# Supplementary Note: Side-Chain Substitutions at the Interface of a 63-Residue Minibinder and an HTH Domain Protein

## The target and its site

The target was an HTH domain protein, and the sequence used may be one domain of it. Helix-turn-helix domains are best known for binding DNA.

Target sequence: MGKSQGRPVRYEFTEENINVIAAIAAEKGIEAYKEEHRKEEAERQSRVQNNAKALLTNYRRFKDYIENAEYDMDTTSDDSLKDMLSLMQGYFKDSDLKVLSIEKGKAKTKMIMSHVDTMLDVYKKQCEIAADPEEMRRYRVIKGLYLDAEPKTAVDIAEEEHITERTVFRDVKAACKRLAILFFGIYGFRY

The binder was a minibinder with one long helix followed by a small sheet.

Starting binder sequence: MDDEVLLLALQAISIYRTYRRVIGPNTSFKYPTKAYNLDGKLIDITVSYDAKKKKLYLDIYKD

The two are predicted to dock like this:
């Protein structure tokens, strides 16, 4: 009698609960990442956080680059999409930031920015769930500075949120600590 | 849901969002791949989406 293998355990998710589940799962991943890296040198952690900030700083440029591409994803083949996703997964294992290399090839940039957008949506949802006004303010700061089509200055945001410019940049630093783990750490750490 | 499943679910959701962006929300897909669990062991998973049911599936294959 042969031994049965390869029978999967199946989990299902609906479009209504995907973002909540992703936010909960990401929180556990961040906790695990921090525990595994609590003794890491401050310079290494700062480098990863700076890479997250560099990615945010270039966000609009990368989005404009891929949105203005006339590349037709005329690869009706699932194999082509599988190759793009494999590159995305391979890229997540690279702990050194390749921000400047993200502009190489529109396909690679599109894949990476899809991951970035996914993690930004996860971050937003985490902030919404946290029931902490300071967390939501941090998200609004990131959105205004880096994500919205019409950028706001740190002065604009400070006036809107009734905080100082120093607090705006402190919020950016705090957000980048979490976003660095979401962008680069969880998958690289867990692999 | 235990922590291992949650972390694999996050990866599945990331794949879903990538596919949705590339091929749109009304197209089904199936993506077999490998993922590391909490213990660092490489395991087989399949991420799939049924556009008619609007359901994302994560299949975890035991070794």
């Amino acid at each position: 009698m042969g031994k049965s293998q390869g029978r999967p355990v199946r989990y299902e998710f609906t479009e209504e609960n995907i973002n909540v589940i992703a936010a909960i799962a990401a929180e556990k991943g961040i906790e695990a990442y921090k525990e595994e890296h609590r003794k890491e040198e401050a310079e290494r952690q700062s480098r990863v956080q700076n890479n997250a900030k560099a990615l945010l700083t270039n966000y609009r440029r990368f989005k404009d680059y891929i949105e203005n591409a006339e590349y037709d994803m005329d690869t009706t083949s699932d194999d082509s999409l599988k190759d793009m996703l494999s590159l995305m997964q391979g890229y997540f294992k690279d702990s050194d930031l390749k921000v400047l290399s993200i502009e190489k090839g529109k396909a690679k940039t599109k894949m990476i920015m899809s991951h970035v957008d996914t993690m930004l949506d996860v971050y937003k949802k985490q902030c919404e769930i946290a029931a902490d006004p300071e967390e939501m303010r941090r998200y609004r700061v990131i959105k205004g500075l880096y994500l919205d089509a019409e950028p706001k200055t740190a002065v604009d945001i400070a006036e809107e949120e009734h905080i100082t410019e120093r607090t705006v940049f402190r919020d950016v630093k705090a957000a980048c600590k979490r976003l660095a783990i979401l962008f680069f750490g969880i998958y690289g750490f867990r692999y | 849901m235990d922590d291992e499943v949650l972390l694999l679910a996050l990866q599945a959701i990331s794949i879903y969002r990538t596919y949705r962006r590339v091929i749109g929300p009304n197209t089904s897909f199936k993506y077999p791949t490998k993922a590391y669990n909490l213990d660092g062991k490489l395991i087989d998973i399949t991420v799939s989406y049924d556009a008619k049911k609007k359901k994302l599936y994560l299949d975890i294959y035991k070794d």

The structures and binding effects described here were all calculated, none measured, and whether any of these designs really binds is unknown.

The site combined an exposed target strand (V9 to F13) with a largely nonpolar helical surface that included I18, I21, A22, A25 and M119. In the starting model, strand 3 of the binder paired with the target strand through the backbones of L56, L58 and I60. The binder helix laid L10 and I13 on the nonpolar surface. Charged pairs flanked this core: binder R20 with target E15, binder K55 with target E12, and binder D59 with target R10. Each mutant below was compared with the parent, the best design at that point.

## Helix position 17 and strand position 36

The first mutation was R17K, in the binder helix. Predicted affinity for the target improved, and the mutant became the parent. R17 had formed a salt bridge with target D121. K17 instead hydrogen-bonded to target N19 and packed against T118. Lysine kept the positive charge, and the new polar contact with N19 may have contributed to the gain.

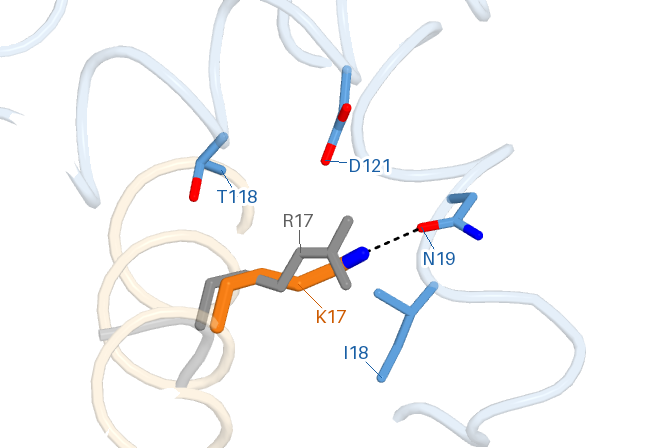
Close-up of R17K, with the old side chain in gray, the new one in orange and target residues I18, N19, T118 and D121 in blue. Each close-up shows one of several predicted models, with close polar atoms joined by dashes; some don't hold up in repeat predictions, and the text doesn't count them.

The second mutation was Y36R, on strand 1 of the binder. Its computed effect on binding, judged against the parent, was an improvement, and R36 was carried forward. Y36 had packed on target G188, whereas R36 made only slight contact with target R190, a residue of like charge. Elsewhere, binder R21 gained packing on D117, while S14 lost a hydrogen bond to Y187 and K17 lost its packing on T118. These contacts did not explain the gain.

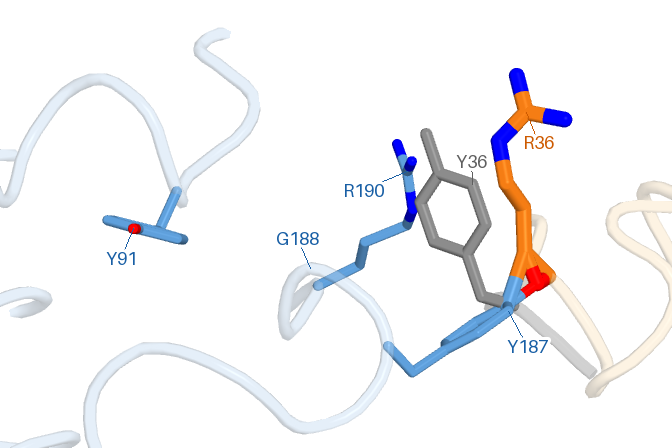
Close-up of Y36R, with target residues Y91, Y187, G188 and R190.

## Strand 3 beside the target strand

The K54E mutant, altered on strand 3 of the binder, was predicted to bind about as well as the parent, with no gain and no loss, and K54 was retained. K54 had packed on target E15. E54 only grazed F13, T14 and E15, and binder Y49 lost its hydrogen bond to E15. Glutamate placed a negative charge near another one, yet the prediction barely moved, so the lysine contact probably contributed little.

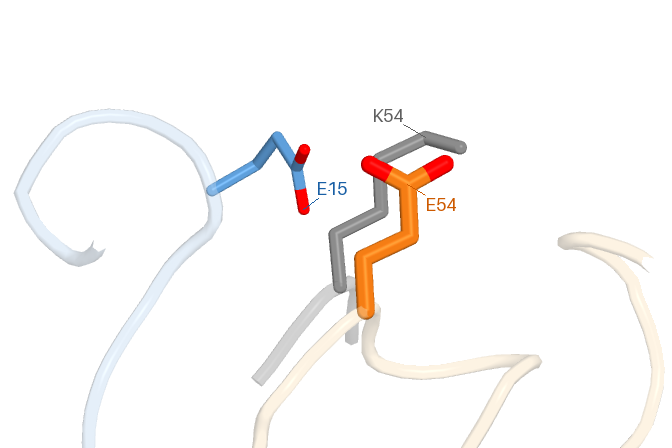
Close-up of K54E, with target residue E15.

The next mutation was L56M, also on strand 3. Predicted affinity for the target was maintained, and the parent stayed unchanged. Both L56 and M56 paired through the backbone with target F13 and packed on F13 and I18. Around them, S14 gained a hydrogen bond to H115, while I13 lost packing on I21, Y31 lost packing on V99, and Y49 lost its hydrogen bond to E15. Methionine is nonpolar and similar in size to leucine, which probably explains the neutral result.

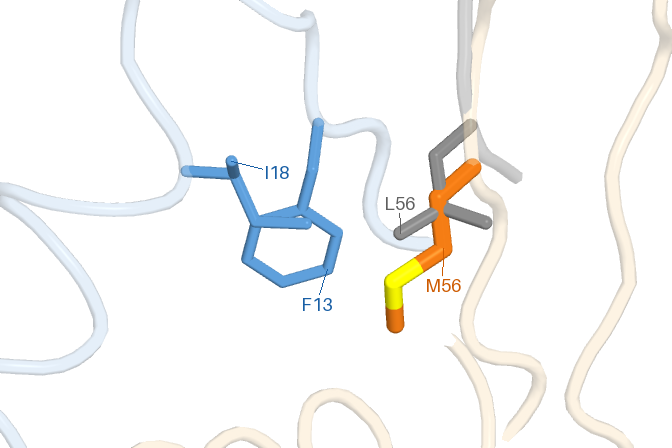
Close-up of L56M, with target residues F13 and I18.

## Strand position 36 and the start of the helix

R36L returned to position 36 on strand 1. Its modelled effect on binding, judged against the parent, was a large reduction, and R36 was kept. The slight contact between R36 and target R190 disappeared, and L36 found no lasting partner on the target. The whole binder also shifted in the model: Y19 and Y31 lost their packing on V99, and Y31 lost its hydrogen bond to D96. The shift and those losses were consistent with the large drop, although they did not show why leucine provoked it.

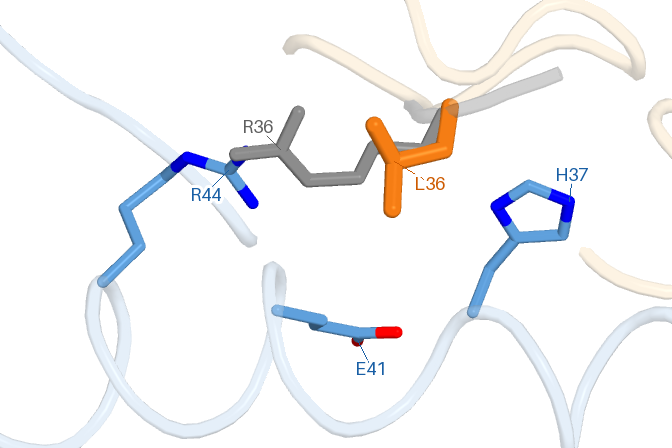
Close-up of R36L, with the old binder laid onto the new pose and target residues H37, E41 and R44.

The V5M mutant, changed near the start of the binder helix, was predicted to bind the target worse than the parent and was dropped. V5 had packed on target Y11. M5 kept that contact and added F13, so the contacts did not account for the decline. Methionine is longer and more flexible than valine, and it may simply have fitted less well there.

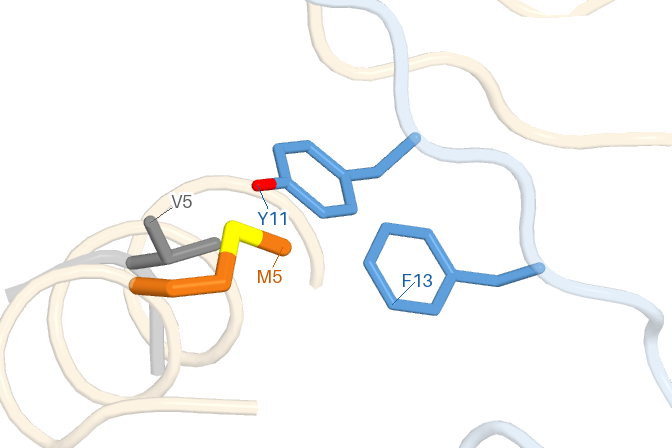
Close-up of V5M, with target residues Y11 and F13.

## Strand position 56 and the far end of the helix

L56H tested a different side chain at position 56. Predicted affinity for the target worsened, and L56 stayed in the parent. H56 retained the backbone pairing with F13 and the packing on F13 and I18. S14 gained hydrogen bonds to H115 and Y187, and K17 gained packing on T118. However, I13 lost packing on I21, Y19 lost packing on V99, and Y31 lost its hydrogen bond to D96. Histidine is more polar than leucine or methionine, which probably made it a poorer partner for the nonpolar F13 and I18.

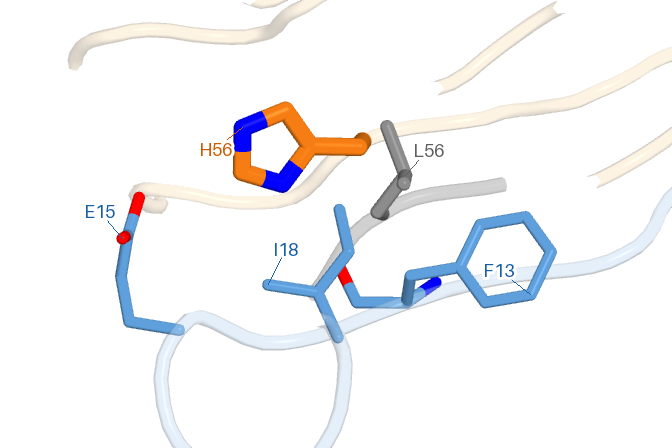
Close-up of L56H, with target residues F13, E15 and I18.

V22L lay toward the far end of the binder helix. Its expected effect on binding, judged against the parent, was neutral, and V22 was retained. V22 had packed on target I102, while L22 made only slight contact with M111. K17 gained packing on T118, but Y19 and Y31 lost theirs on V99. Both side chains are aliphatic, so the swap preserved the nonpolar character of the position, which may be why little changed.

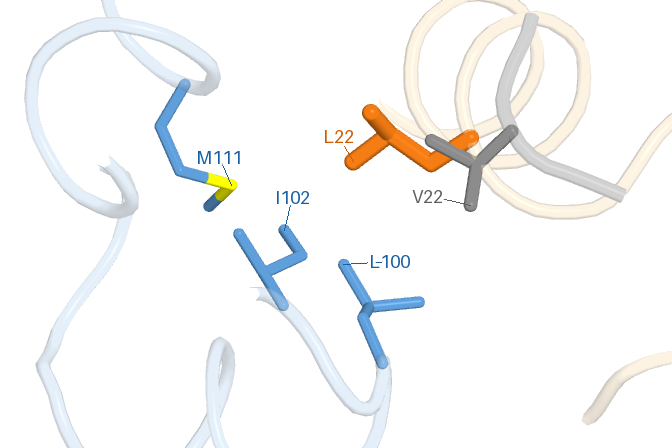
Close-up of V22L, with target residues L100, I102 and M111.

## The middle of the helix

The S14I mutant, altered midway along the binder helix, was predicted to bind the target better than the parent and replaced it. S14 had made only slight contact with target T118. I14 packed on M119, and neighboring K17 gained packing on T118. A larger, nonpolar side chain probably suited this surface better than the small, polar serine.

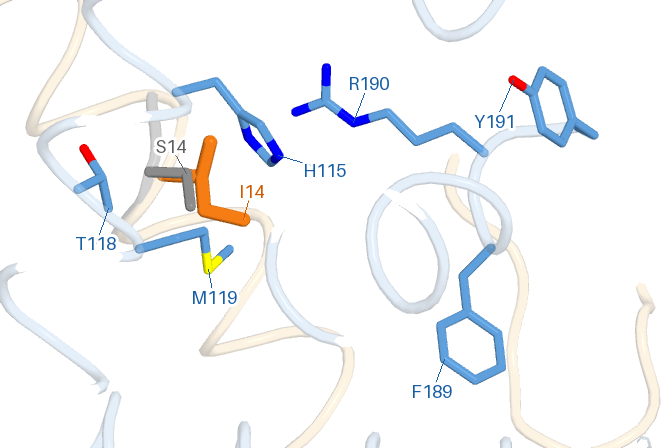
Close-up of S14I, with target residues H115, T118, M119, F189, R190 and Y191.

The next mutation was L6V, nearer the start of the helix. Predicted affinity for the target was maintained, and L6 remained. L6 had packed on target A25, and V6 packed on both A25 and K28. Meanwhile, M1 lost its packing on F13 and D3 lost its packing on K28. Valine is smaller but still aliphatic, so the position probably kept what it needed against A25.

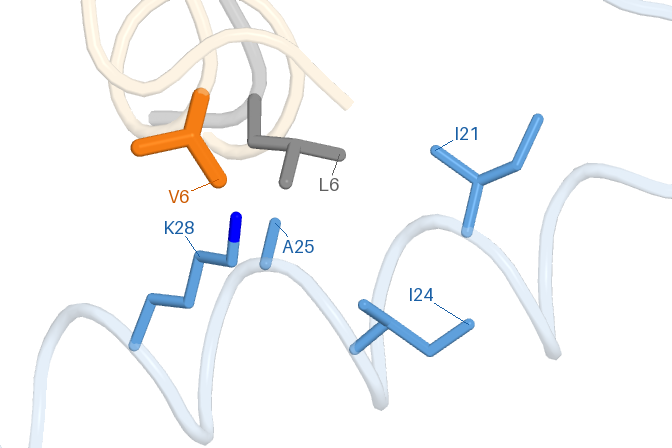
Close-up of L6V, with target residues I21, I24, A25 and K28.

## The sheet and its edges

I60K altered strand 3, where the binder ran beside the target strand. Its predicted effect on binding, judged against the parent, was neutral, and I60 was kept. Both residues paired through the backbone with target V9. I60 had also packed on Y11, a contact that K60 lost while binder L58 gained it. The preserved backbone pairing, with help from L58, may have offset the loss of a nonpolar side chain.

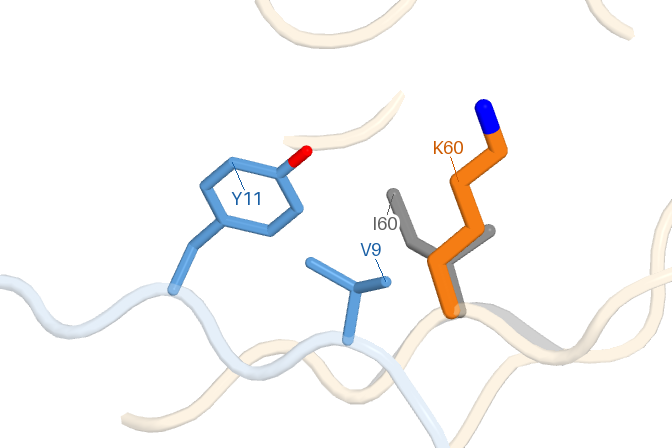
Close-up of I60K, with target residues V9 and Y11.

The Y49F mutant, changed on strand 2 of the binder, showed no gain and no loss in predicted binding, and Y49 stayed. Both Y49 and F49 made only slight contact with target E15. Phenylalanine keeps the aromatic ring but lacks the hydroxyl, so that group probably mattered little here.

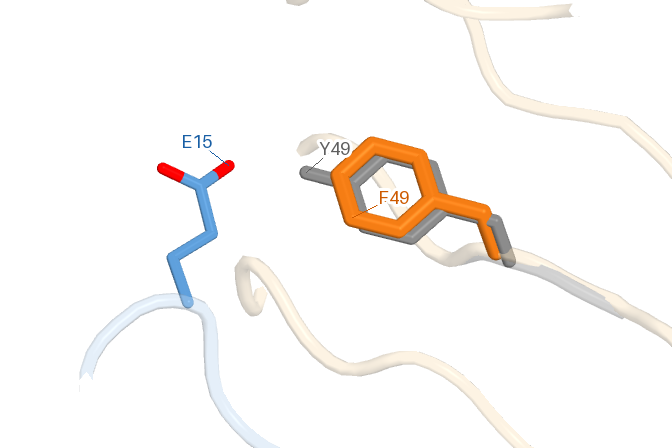
Close-up of Y49F, with target residue E15.

L38E lay in a binder loop. Predicted affinity for the target held steady, and L38 was retained. L38 had only brushed target A32, and E38 had no lasting contact with the target. With so little contact to lose, the change from a nonpolar to a charged side chain probably had little effect.

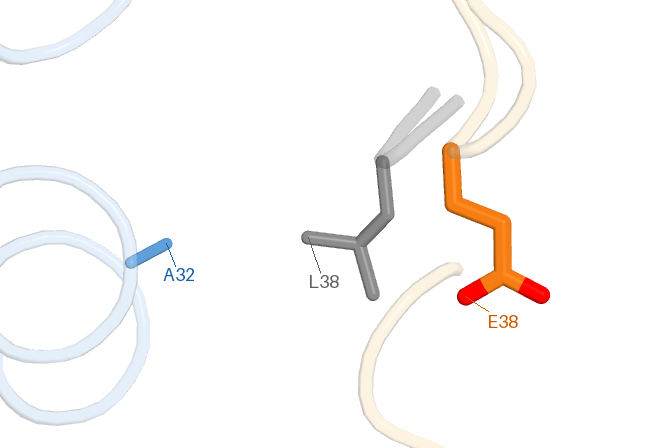
Close-up of L38E, with target residue A32.

The next mutation was Y61L, near the end of strand 3. Its modelled effect on binding, judged against the parent, was neutral, and Y61 was kept. Y61 and L61 both packed on target P8, although D59 lost its own packing there. The aromatic ring was probably not essential, since an aliphatic side chain also covered the proline.

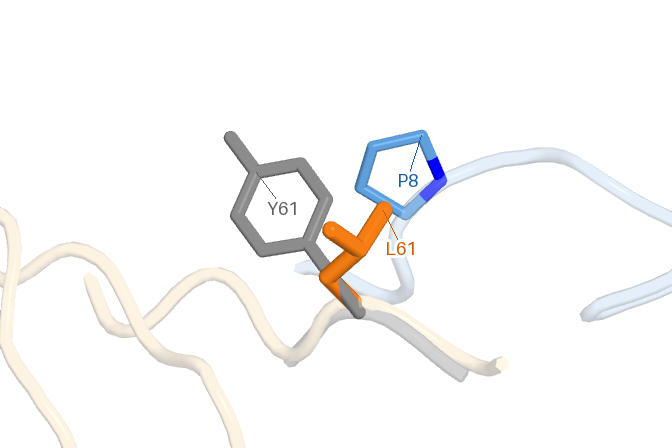
Close-up of Y61L, with the old binder laid onto the new pose and target residue P8.

## The helix core at position 13

The I13M mutant, altered in the center of the binder helix, was predicted to bind the target worse than the parent and was not carried forward. I13 had packed on target I18, I21 and A22. M13 kept I18 and A22 but exchanged I21 for T118. L6 gained packing on K28, while Y16 lost packing on I18. Both side chains are nonpolar, so the difference was probably one of shape, with the more compact isoleucine the better fit.

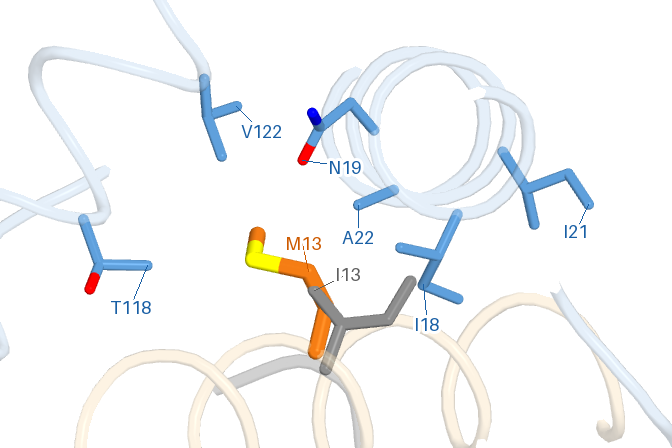
Close-up of I13M, with target residues I18, N19, I21, A22, T118 and V122.

## The final complex

The best design overall carried R17K, Y36R and S14I, and was predicted to bind far better than the starting design.

Final binder sequence: MDDEVLLLALQAIIIYKTYRRVIGPNTSFKYPTKARNLDGKLIDITVSYDAKKKKLYLDIYKD

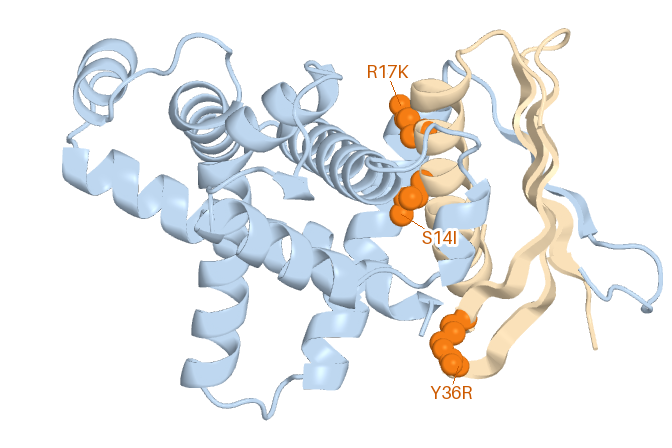
The whole final complex, with the target in pale blue, the binder in pale orange and the side chains that differ from the start as orange spheres.

## What this target wants from a binder

The predictions favored a nonpolar helix face against I18, I21, A22, A25 and M119. Isoleucine was preferred to methionine at position 13 and to serine at position 14, while leucine and valine served equally at position 6. Valine was preferred to methionine at position 5, for reasons the contacts left open.

Along the target strand, backbone pairing by L56, L58 and I60 ran through the final model. Position 56 favored leucine or methionine over the more polar histidine, whereas position 60 tolerated lysine.

Lysine was favored over arginine at position 17. Arginine was favored over tyrosine at position 36, and leucine there was best avoided, although the contacts did not reveal why arginine helped. The final model also paired binder R20 with E15, R21 with D121, K55 with E12 and D59 with R10. None of these four was mutated, so keeping them is a sensible precaution rather than a tested rule. Positions 22, 38, 49, 54 and 61 tolerated the single substitution tried at each, and appeared less promising places to seek large gains.